Target, the bacterial protein UPF0102 protein KDL29_10530 (possibly one domain of it): MGSKDFGGLGEELAARLMESQGMEILERNLHIGKLGELDIVALDGETLVFCEVKCKHSNQELGGFHAINFGKQQQVKRLAGAFLVGFEGEFRYCRFDAVEVVVDIEGKAEPVVNQLKDAWR
Binder, a minibinder of 89 residues, as it starts: QREFSVPLGADGGTVFELELTEDFTLILYIVDYDDDDEDDDDFDFQIDPDNDDEGTITVKVDDKKLRRILLVLYRLFGNPELKELIDEL

The binder meets a patch built from a target helix (Gln74 to Gly86), strands carrying Ile32, Leu35, Tyr93, Cys94 and Phe96, and nearby loops. The patch is greasy at Leu35, Ala82, Leu84 and Val85, and charged at Lys34, Lys77, Arg78, Glu88, Glu90 and Arg92. At the start, the binder's strands lie over Leu35, Arg78, Ala82 and Val85, while its first helix covers Leu84, Phe91, Cys94 and Phe96.

Every structure and verdict here is a prediction model's opinion of the interface; none is a laboratory measurement. Each trial is judged against the incumbent, the best design so far.

## Trial 1: positions 41 and 48

The incumbent is the starting design. In its loops, Asp41 just grazes the target's Lys34, and Asp48 sits near Glu88, a like charge. Say we engineered leucine in place of Asp41 and glutamate in place of Asp48 into the binder. Gain, loss, or no real change in predicted binding?

Loss, and a large one by the model's reckoning. It finds no placement it trusts, so there are no new contacts to read, and the old ones don't explain so big a drop. The incumbent stays.

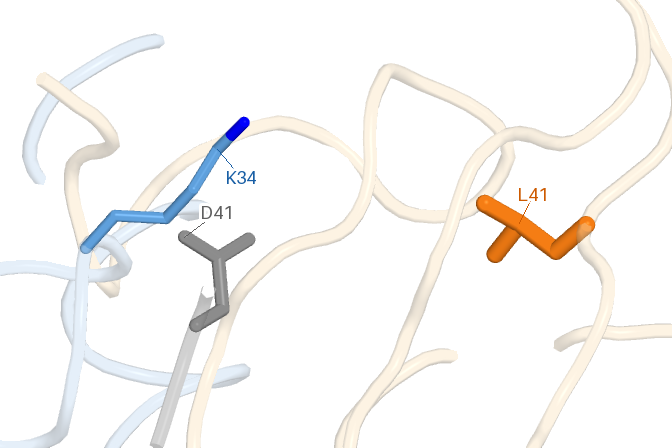
Leucine in place of Asp41, laid onto the earlier design's pose, with the target's Lys34; the old side chain is gray, the new one orange and the target's residue blue. These views use one predicted model apiece and draw its polar contacts as dashes; the text counts only contacts that most of the models share.

## Trial 2: positions 30 and 48

Ile30, on the binder's third strand, rests against the target's Leu35; Asp48 is again near Glu88. Which better describes the variant with proline in place of Ile30 and glutamate in place of Asp48: a stronger predicted binder than the incumbent, or a weaker one?

A much weaker one, as modelled, again without a trustworthy pose. Proline is a poor fit within a strand, which may be part of the trouble, though the two swaps can't be separated. The starting design remains the incumbent.

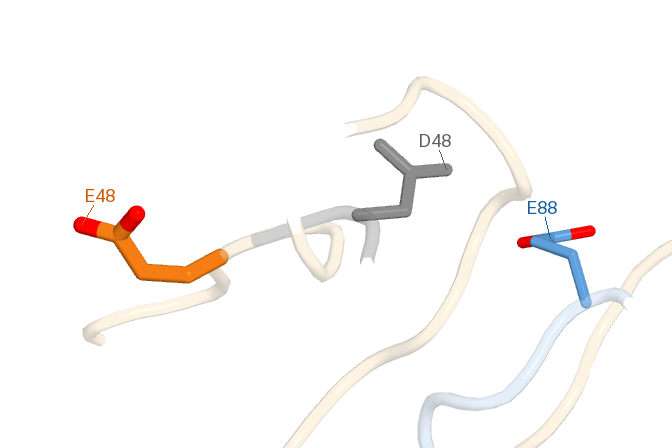
Glutamate in place of Asp48, laid onto the earlier design's pose, with the target's Glu88.

## Trial 3: positions 45, 47 and 76

Two loop residues, Phe45 and Ile47, touch the target's Ile32 and Phe83. On the helix, Leu76 lies against Cys94 and Phe96, and its backbone hydrogen-bonds Lys77. Say whether isoleucine in place of Phe45, aspartate in place of Ile47 and aspartate in place of Leu76 hurt or help the binder's predicted binding.

They hurt, badly, and the model commits to no pose. Two of the swaps put a negative charge where a greasy side chain had greasy neighbors, a likely cost. The incumbent is unchanged.

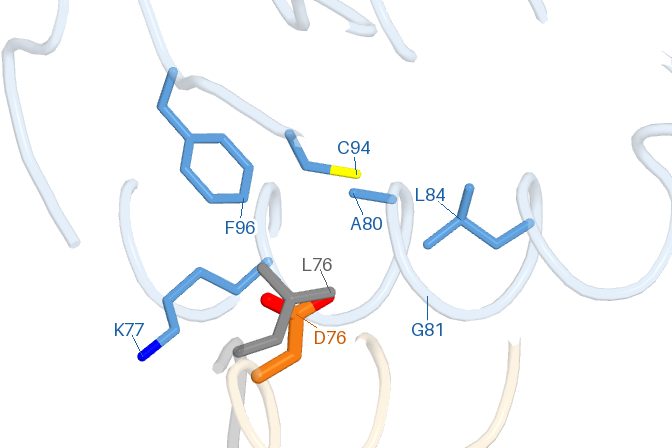
Aspartate in place of Leu76, with the target's Lys77, Ala80, Gly81, Leu84, Cys94 and Phe96.

## Trial 4: positions 43 and 55

Neither Phe43, in a loop, nor Gly55, on the fourth strand, has a steady contact with the target. Would glutamate in place of Phe43 and tyrosine in place of Gly55 hurt how this binder is predicted to hold the target?

No, they should help: the pair is ranked better and becomes the incumbent. Tyr55 now lies on the target's Gly33, while Glu43 still touches nothing steadily. The pose shifts, and Phe45 loses Ile32. Tyrosine offers a surface that glycine lacks, which may contribute.

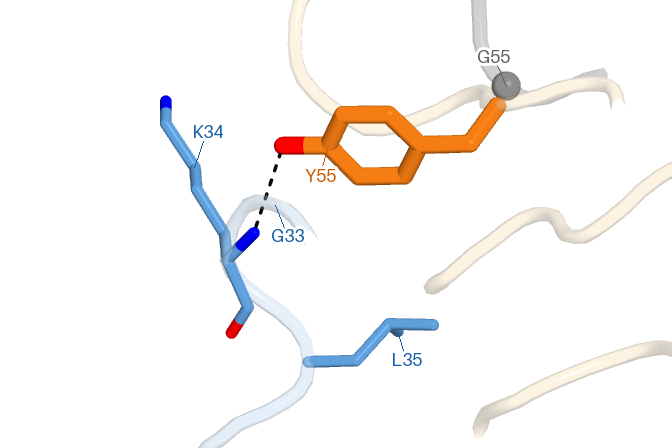
Tyrosine in place of Gly55, with the target's Gly33, Lys34 and Leu35.

## Trial 5: positions 14, 55 and 77

Thr14, on the second strand, packs against the target's Arg78; Tyr55 covers Gly33; Phe77, near the helix's end, lightly meets Lys77 and Arg78. If you have time, could you check whether glutamine in place of Thr14, serine in place of Tyr55 and threonine in place of Phe77 give the target a stronger predicted partner than the incumbent?

No, a far weaker one, with no dependable pose. Serine and threonine are much smaller than the aromatics they replace, so lost contact surface is a fair guess. The trial 4 design stays the incumbent.

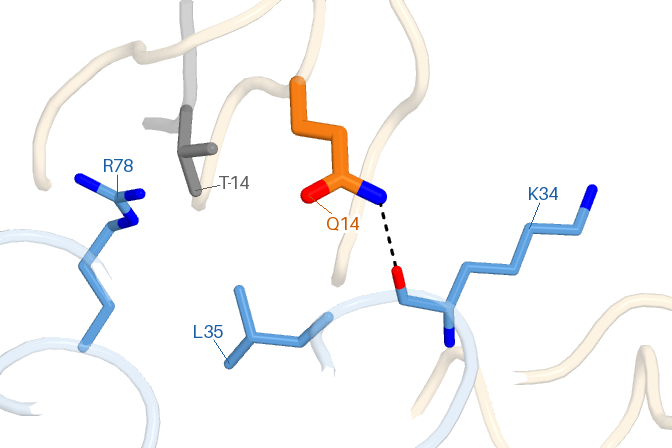
Glutamine in place of Thr14, with the target's Lys34, Leu35 and Arg78.

## Trial 6: positions 16 and 76

Phe16, on the second strand, packs on the target's Arg78. Leu76 meets Cys94 and Phe96, with its backbone bonded to Lys77. Say we engineered methionine in place of both. Gain, loss, or no real change in predicted binding?

Gain, and a large one; this is the new incumbent. Met16 keeps Arg78. Met76 keeps all that Leu76 had and adds Lys77, Ala80 and Leu84. Elsewhere, Tyr55 reaches Ala82, Asp11 reaches Gln74 and Phe77 packs on Lys77. Methionine's long, greasy side chain probably suits the spot at 76, but the pair shares the credit.

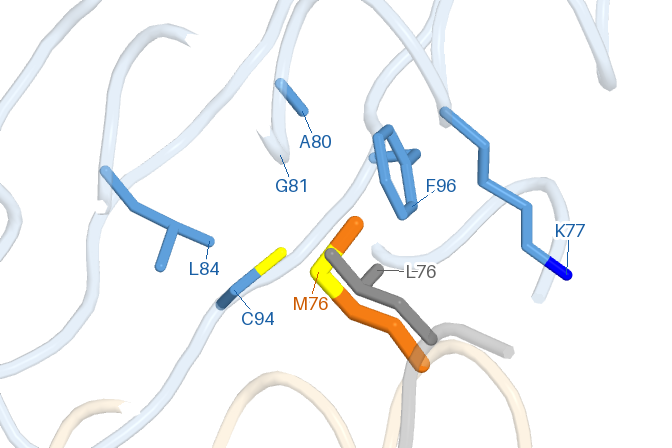
Methionine in place of Leu76, with the target's Lys77, Ala80, Gly81, Leu84, Cys94 and Phe96.

## Trial 7: positions 55, 57 and 59

All three sit on the fourth strand. Tyr55 covers the target's Ile32, Gly33, Leu35 and Ala82; Ile57 packs on Val85 and Gly86; Val59 packs on Val85. Which better describes the variant with tryptophan in place of Tyr55, valine in place of Ile57 and methionine in place of Val59: a stronger predicted binder, or a weaker one?

A weaker one, by the model's ranking, so the incumbent stays. Trp55 keeps only Ile32 and Gly33, Val57 keeps Val85, and Met59 moves to Gly86 and Glu88. Lys65 gains hydrogen bonds to the backbones of Glu88 and Gly89, but Arg75 loses its own to Arg92. Tryptophan's extra bulk may fit less well than tyrosine.

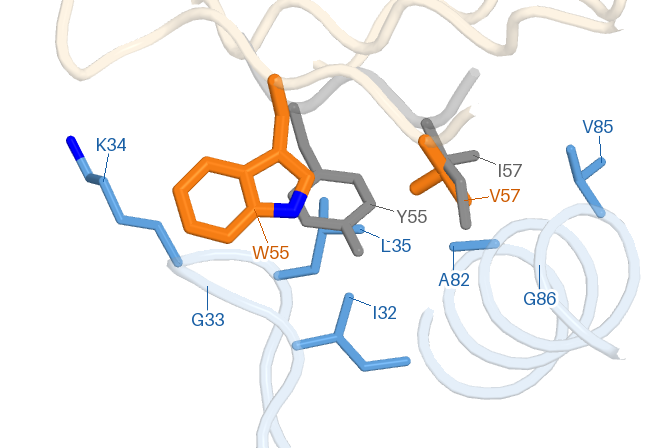
Tryptophan in place of Tyr55 and valine in place of Ile57, with the target's Ile32, Gly33, Lys34, Leu35, Ala82, Val85 and Gly86.

## Trial 8: positions 68 and 77

On the helix, Arg68 forms a salt bridge with the target's Glu90, hydrogen-bonds the backbone of Phe91 and packs on Arg92, despite the like charge. Phe77 packs on Lys77. Say whether glutamate in place of Arg68 and isoleucine in place of Phe77 hurt or help the predicted binding.

They hurt, and the incumbent holds. Glu68 still bonds to Phe91's backbone, but now lies against Glu90, and Ile77 touches nothing steadily. Trading an opposite charge for a like one beside Glu90 is a plausible cost.

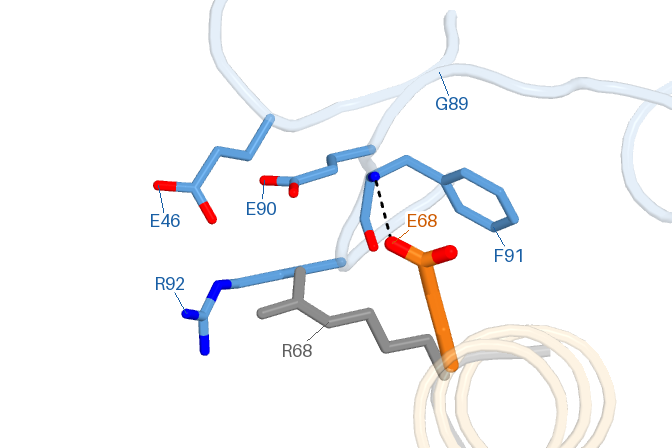
Glutamate in place of Arg68, with the target's Glu46, Gly89, Glu90, Phe91 and Arg92.

## Trial 9: positions 55, 65 and 73

Tyr55 covers the target's Ile32, Gly33, Leu35 and Ala82. On the helix, Lys65 is only lightly in touch with Val85, Phe87 and Glu88, and Leu73 packs on Leu84. Would serine in place of Tyr55, tyrosine in place of Lys65 and phenylalanine in place of Leu73 hurt how this binder is predicted to hold the target?

Yes, severely, and no convincing pose emerges. Small serine can't cover what tyrosine did, a likely contributor among three swaps. The trial 6 design remains the incumbent.

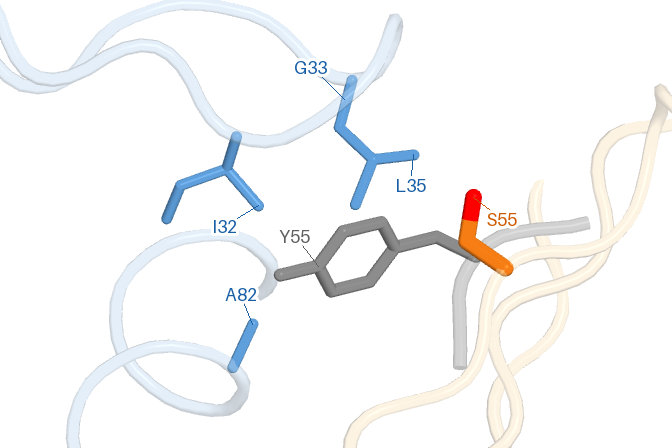
Serine in place of Tyr55, laid onto the earlier design's pose, with the target's Ile32, Gly33, Leu35 and Ala82.

## Trial 10: positions 26 and 73

Leu26, on the third strand, slightly touches the target's Val85, and Leu73 packs on Leu84. If you have time, could you check whether alanine in place of Leu26 and phenylalanine in place of Leu73 give the target a stronger predicted partner than the incumbent?

No, an equivalent one, so the incumbent is kept. Ala26 has no steady contact, while Phe73 covers Gly81, Leu84 and Val85. Phenylalanine is still greasy, which may be why it is tolerated here.

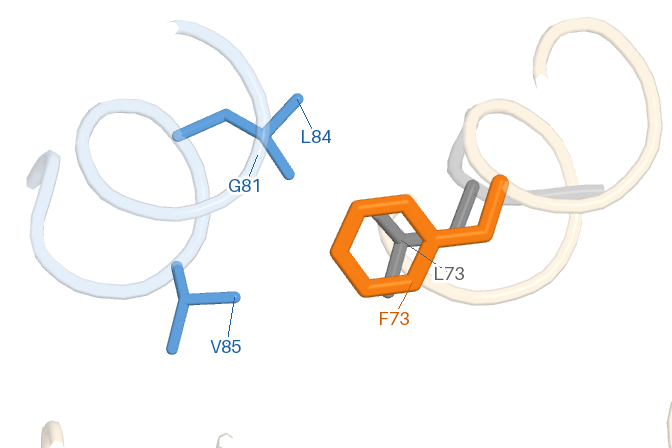
Phenylalanine in place of Leu73, with the target's Gly81, Leu84 and Val85.

## Trial 11: positions 11 and 73

Asp11, on the first strand, forms a salt bridge with the target's Arg78 and packs on Gln74; Leu73 packs on Leu84. Say we engineered glutamate in place of Asp11 and lysine in place of Leu73. Gain, loss, or no real change in predicted binding?

Loss, a large one, with no pose the model stands behind. Glutamate keeps the negative charge, whereas lysine brings a charge to greasy Leu84; the latter looks the likelier problem, but that is inference. The incumbent is unchanged.

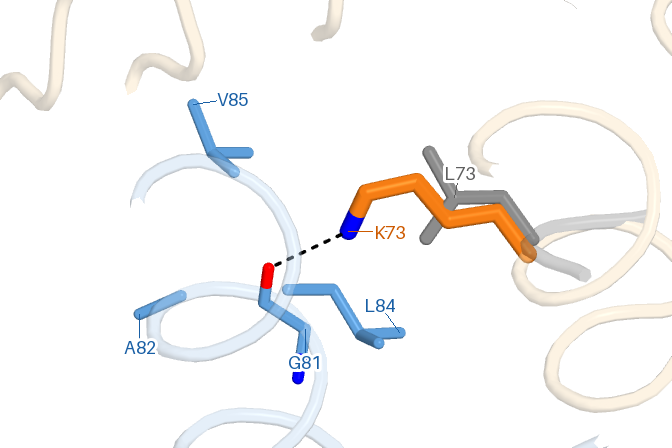
Lysine in place of Leu73, with the target's Gly81, Ala82, Leu84 and Val85.

## Trial 12: positions 11 and 32

Asp11 again pairs with the target's Arg78 and packs on Gln74; Asp32, on the third strand, has no steady contact. Which better describes the variant with asparagine in place of Asp11 and glutamate in place of Asp32: a stronger predicted binder, or a weaker one?

Neither; the two are modelled as equivalent, and the incumbent stays. Neutral Asn11 has just faint contact with Phe70, Gln74 and Arg78. Glu32 packs on Leu35 and forms its own salt bridge with Arg78, which may make up for the one lost.

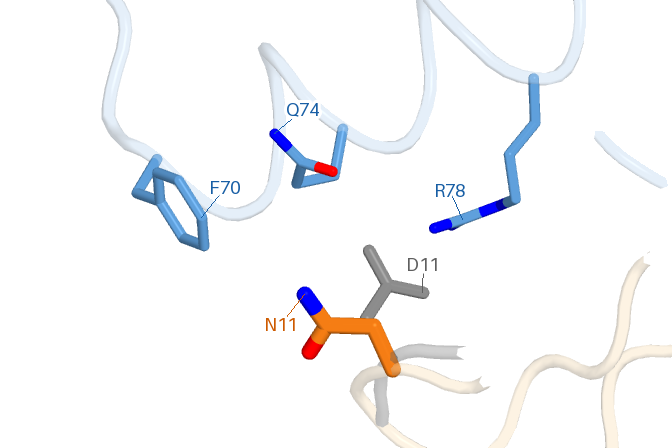
Asparagine in place of Asp11, with the target's Phe70, Gln74 and Arg78.

## Trial 13: positions 14, 30 and 65

Thr14 packs on the target's Arg78, Ile30 on Leu35 and Arg78, and Lys65 lightly meets Val85, Phe87 and Glu88. Say whether glutamine in place of Thr14, aspartate in place of Ile30 and tryptophan in place of Lys65 hurt or help the predicted binding.

They hurt, by a wide margin, and the pose is not credible even to the model. Aspartate sets a charge against greasy Leu35, one probable cost among three swaps. The incumbent still dates from trial 6.

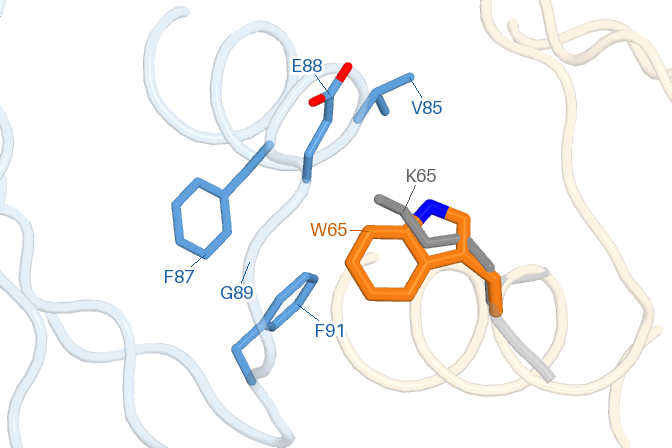
Tryptophan in place of Lys65, with the target's Val85, Phe87, Glu88, Gly89 and Phe91.

## Trial 14: positions 3, 57 and 59

Glu3, in a loop, has no steady contact. Ile57 packs on the target's Val85 and Gly86, and Val59 on Val85. Would proline in place of Glu3, valine in place of Ile57 and asparagine in place of Val59 hurt how this binder is predicted to hold the target?

No, they should help; the trio ranks better and becomes the incumbent. Val57 packs on Ala82 and Val85. Asn59 hydrogen-bonds Val85's backbone, which valine's side chain cannot do, a possible reason for the gain. Lys65 also bonds to the backbones of Glu88 and Gly89, though Arg75 loses its bond to Arg92's. Pro3 touches nothing steadily.

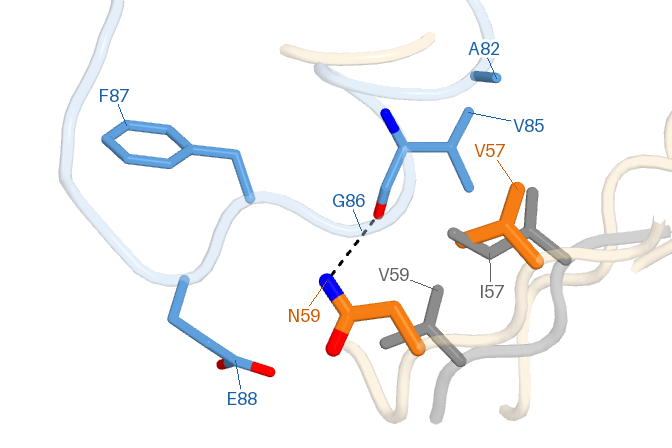
Valine in place of Ile57 and asparagine in place of Val59, with the target's Ala82, Val85, Gly86, Phe87 and Glu88.

## Trial 15: positions 16 and 73

Met16 packs on the target's Arg78, and Leu73 on Leu84. If you have time, could you check whether phenylalanine in place of Met16 and alanine in place of Leu73 give the target a stronger predicted partner than the incumbent?

No, a weaker one, so the incumbent stays. Phe16 keeps Arg78, but Ala73 hardly reaches Leu84, and Met76 loses Lys77 and Leu84. Alanine's small size probably accounts for some of this.

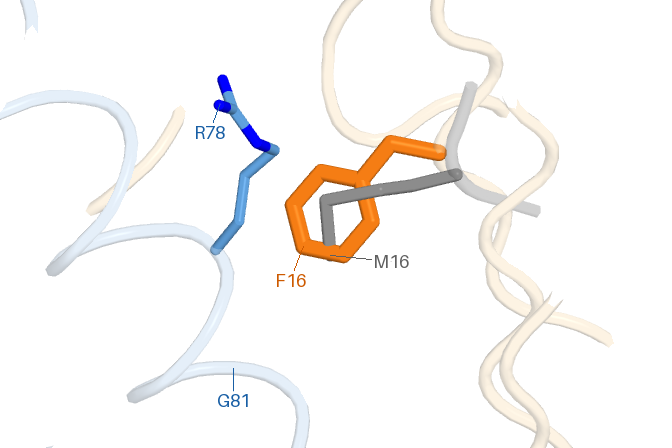
Phenylalanine in place of Met16, with the target's Arg78 and Gly81.

## Trial 16: positions 16, 57 and 77

Met16 packs on the target's Arg78, Val57 on Ala82 and Val85, and Phe77 on Lys77. Say we engineered aspartate in place of Met16, tyrosine in place of Val57 and glutamine in place of Phe77. Gain, loss, or no real change in predicted binding?

Loss, and a large one; the incumbent is kept. The pose shifts. Asp16 and Gln77 have no steady contact, and Tyr57 trades Val85 for Ile32. Thr14 loses Arg78, and Tyr55 loses Ile32 and Leu35. Tyrosine's bulk at 57 may disturb its neighbors.

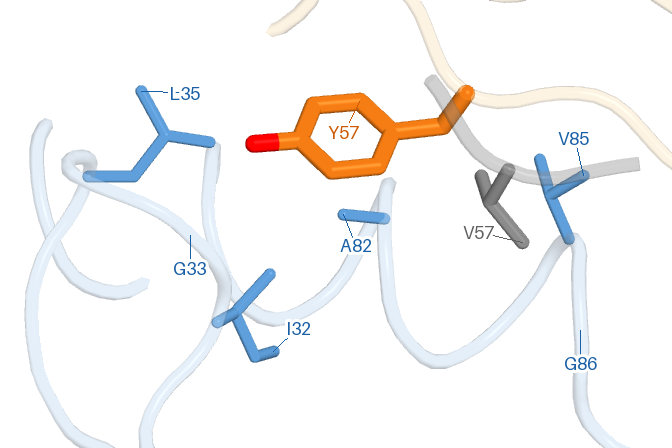
Tyrosine in place of Val57, with the target's Ile32, Gly33, Leu35, Ala82, Val85 and Gly86.

## Trial 17: positions 18 and 30

Leu18, on the second strand, barely meets the target's Val85; Ile30 packs on Leu35. Which better describes the variant with alanine in place of Leu18 and phenylalanine in place of Ile30: a stronger predicted binder, or a weaker one?

A weaker one, in the model's view, and the incumbent stands. Phe30 covers Leu35, Arg78 and Ala82, yet Leu28 and Tyr55 both lose Ala82, and Leu26 loses Val85. The larger ring may crowd its neighbors.

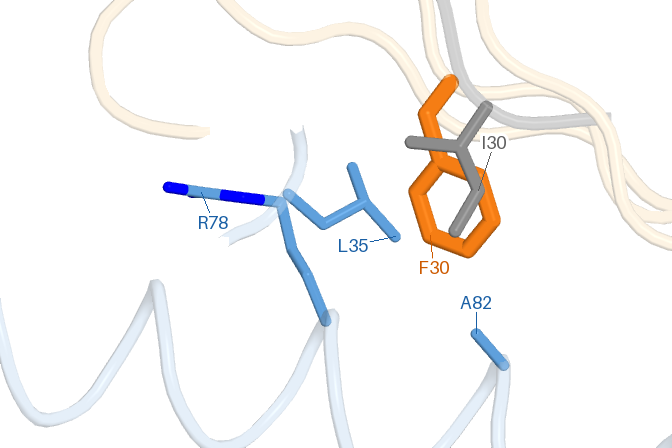
Phenylalanine in place of Ile30, with the target's Leu35, Arg78 and Ala82.

## Trial 18: positions 26, 76 and 77

Leu26 packs on the target's Val85. Met76 packs on Lys77, Ala80, Leu84 and Cys94, with a backbone hydrogen bond to Lys77, and Phe77 also packs on Lys77. Say whether methionine in place of Leu26, isoleucine in place of Met76 and alanine in place of Phe77 hurt or help the predicted binding.

They hurt, and the incumbent is unchanged. Met26 keeps Val85, but Ile76 loses Ala80, Leu84 and the backbone bond, and Ala77 has no steady contact. Isoleucine and alanine are shorter than what they replace, which fits the lost contacts.

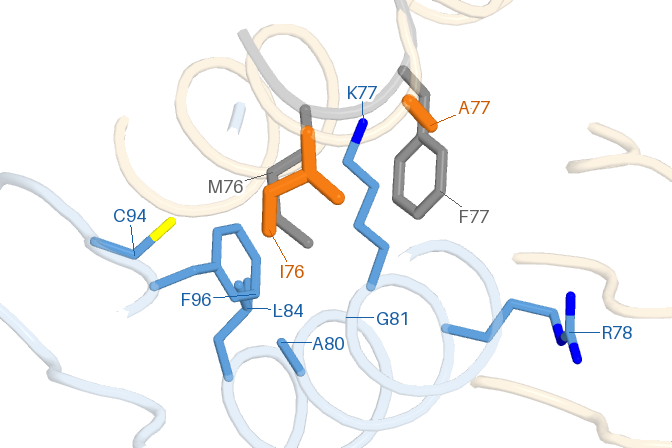
Isoleucine in place of Met76 and alanine in place of Phe77, with the target's Lys77, Arg78, Ala80, Gly81, Leu84, Cys94 and Phe96.

## What this target wants

The trial 14 design finishes as the overall best, predicted to be far better than the start: QRPFSVPLGADGGTVMELELTEDFTLILYIVDYDDDDEDDDDEDFQIDPDNDDEYTVTNKVDDKKLRRILLVLYRMFGNPELKELIDEL

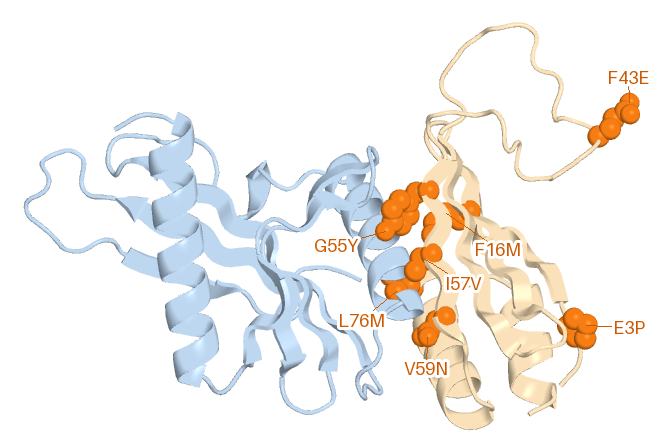
The whole final complex, target pale blue and binder pale orange, with the side chains that differ from the start as orange spheres.

No swap was ever tried alone, so these lessons describe what the predictions favor, not proven causes.

On the helix, they favor long, greasy methionine at 76, over Lys77, Ala80, Leu84 and Cys94; leucine served less well, and isoleucine and aspartate appeared only in losing sets. Position 73 wants a greasy side chain against Leu84: leucine, or perhaps phenylalanine, rather than alanine or lysine. Phe77 is best left aromatic, since all four replacements came in sets that lost. Lys65 is worth keeping for its bonds to the loop backbone at Phe87, Glu88 and Gly89, and Arg68 is safer than glutamate near Glu90.

On the strands, tyrosine at 55 covers Ile32, Gly33, Leu35 and Ala82 better than serine or tryptophan seems to. Ile30 suits Leu35; proline, aspartate and phenylalanine all came with losses. Valine at 57 and asparagine at 59 make a favored pair along Val85, though valine also appeared in a losing set. Near Arg78, methionine at 16 and threonine at 14 look sound, and an acid at 11 or 32 can supply a salt bridge.

Above all, avoid charges against the greasy patch, and avoid side chains too small to cover it or too bulky for their neighbors.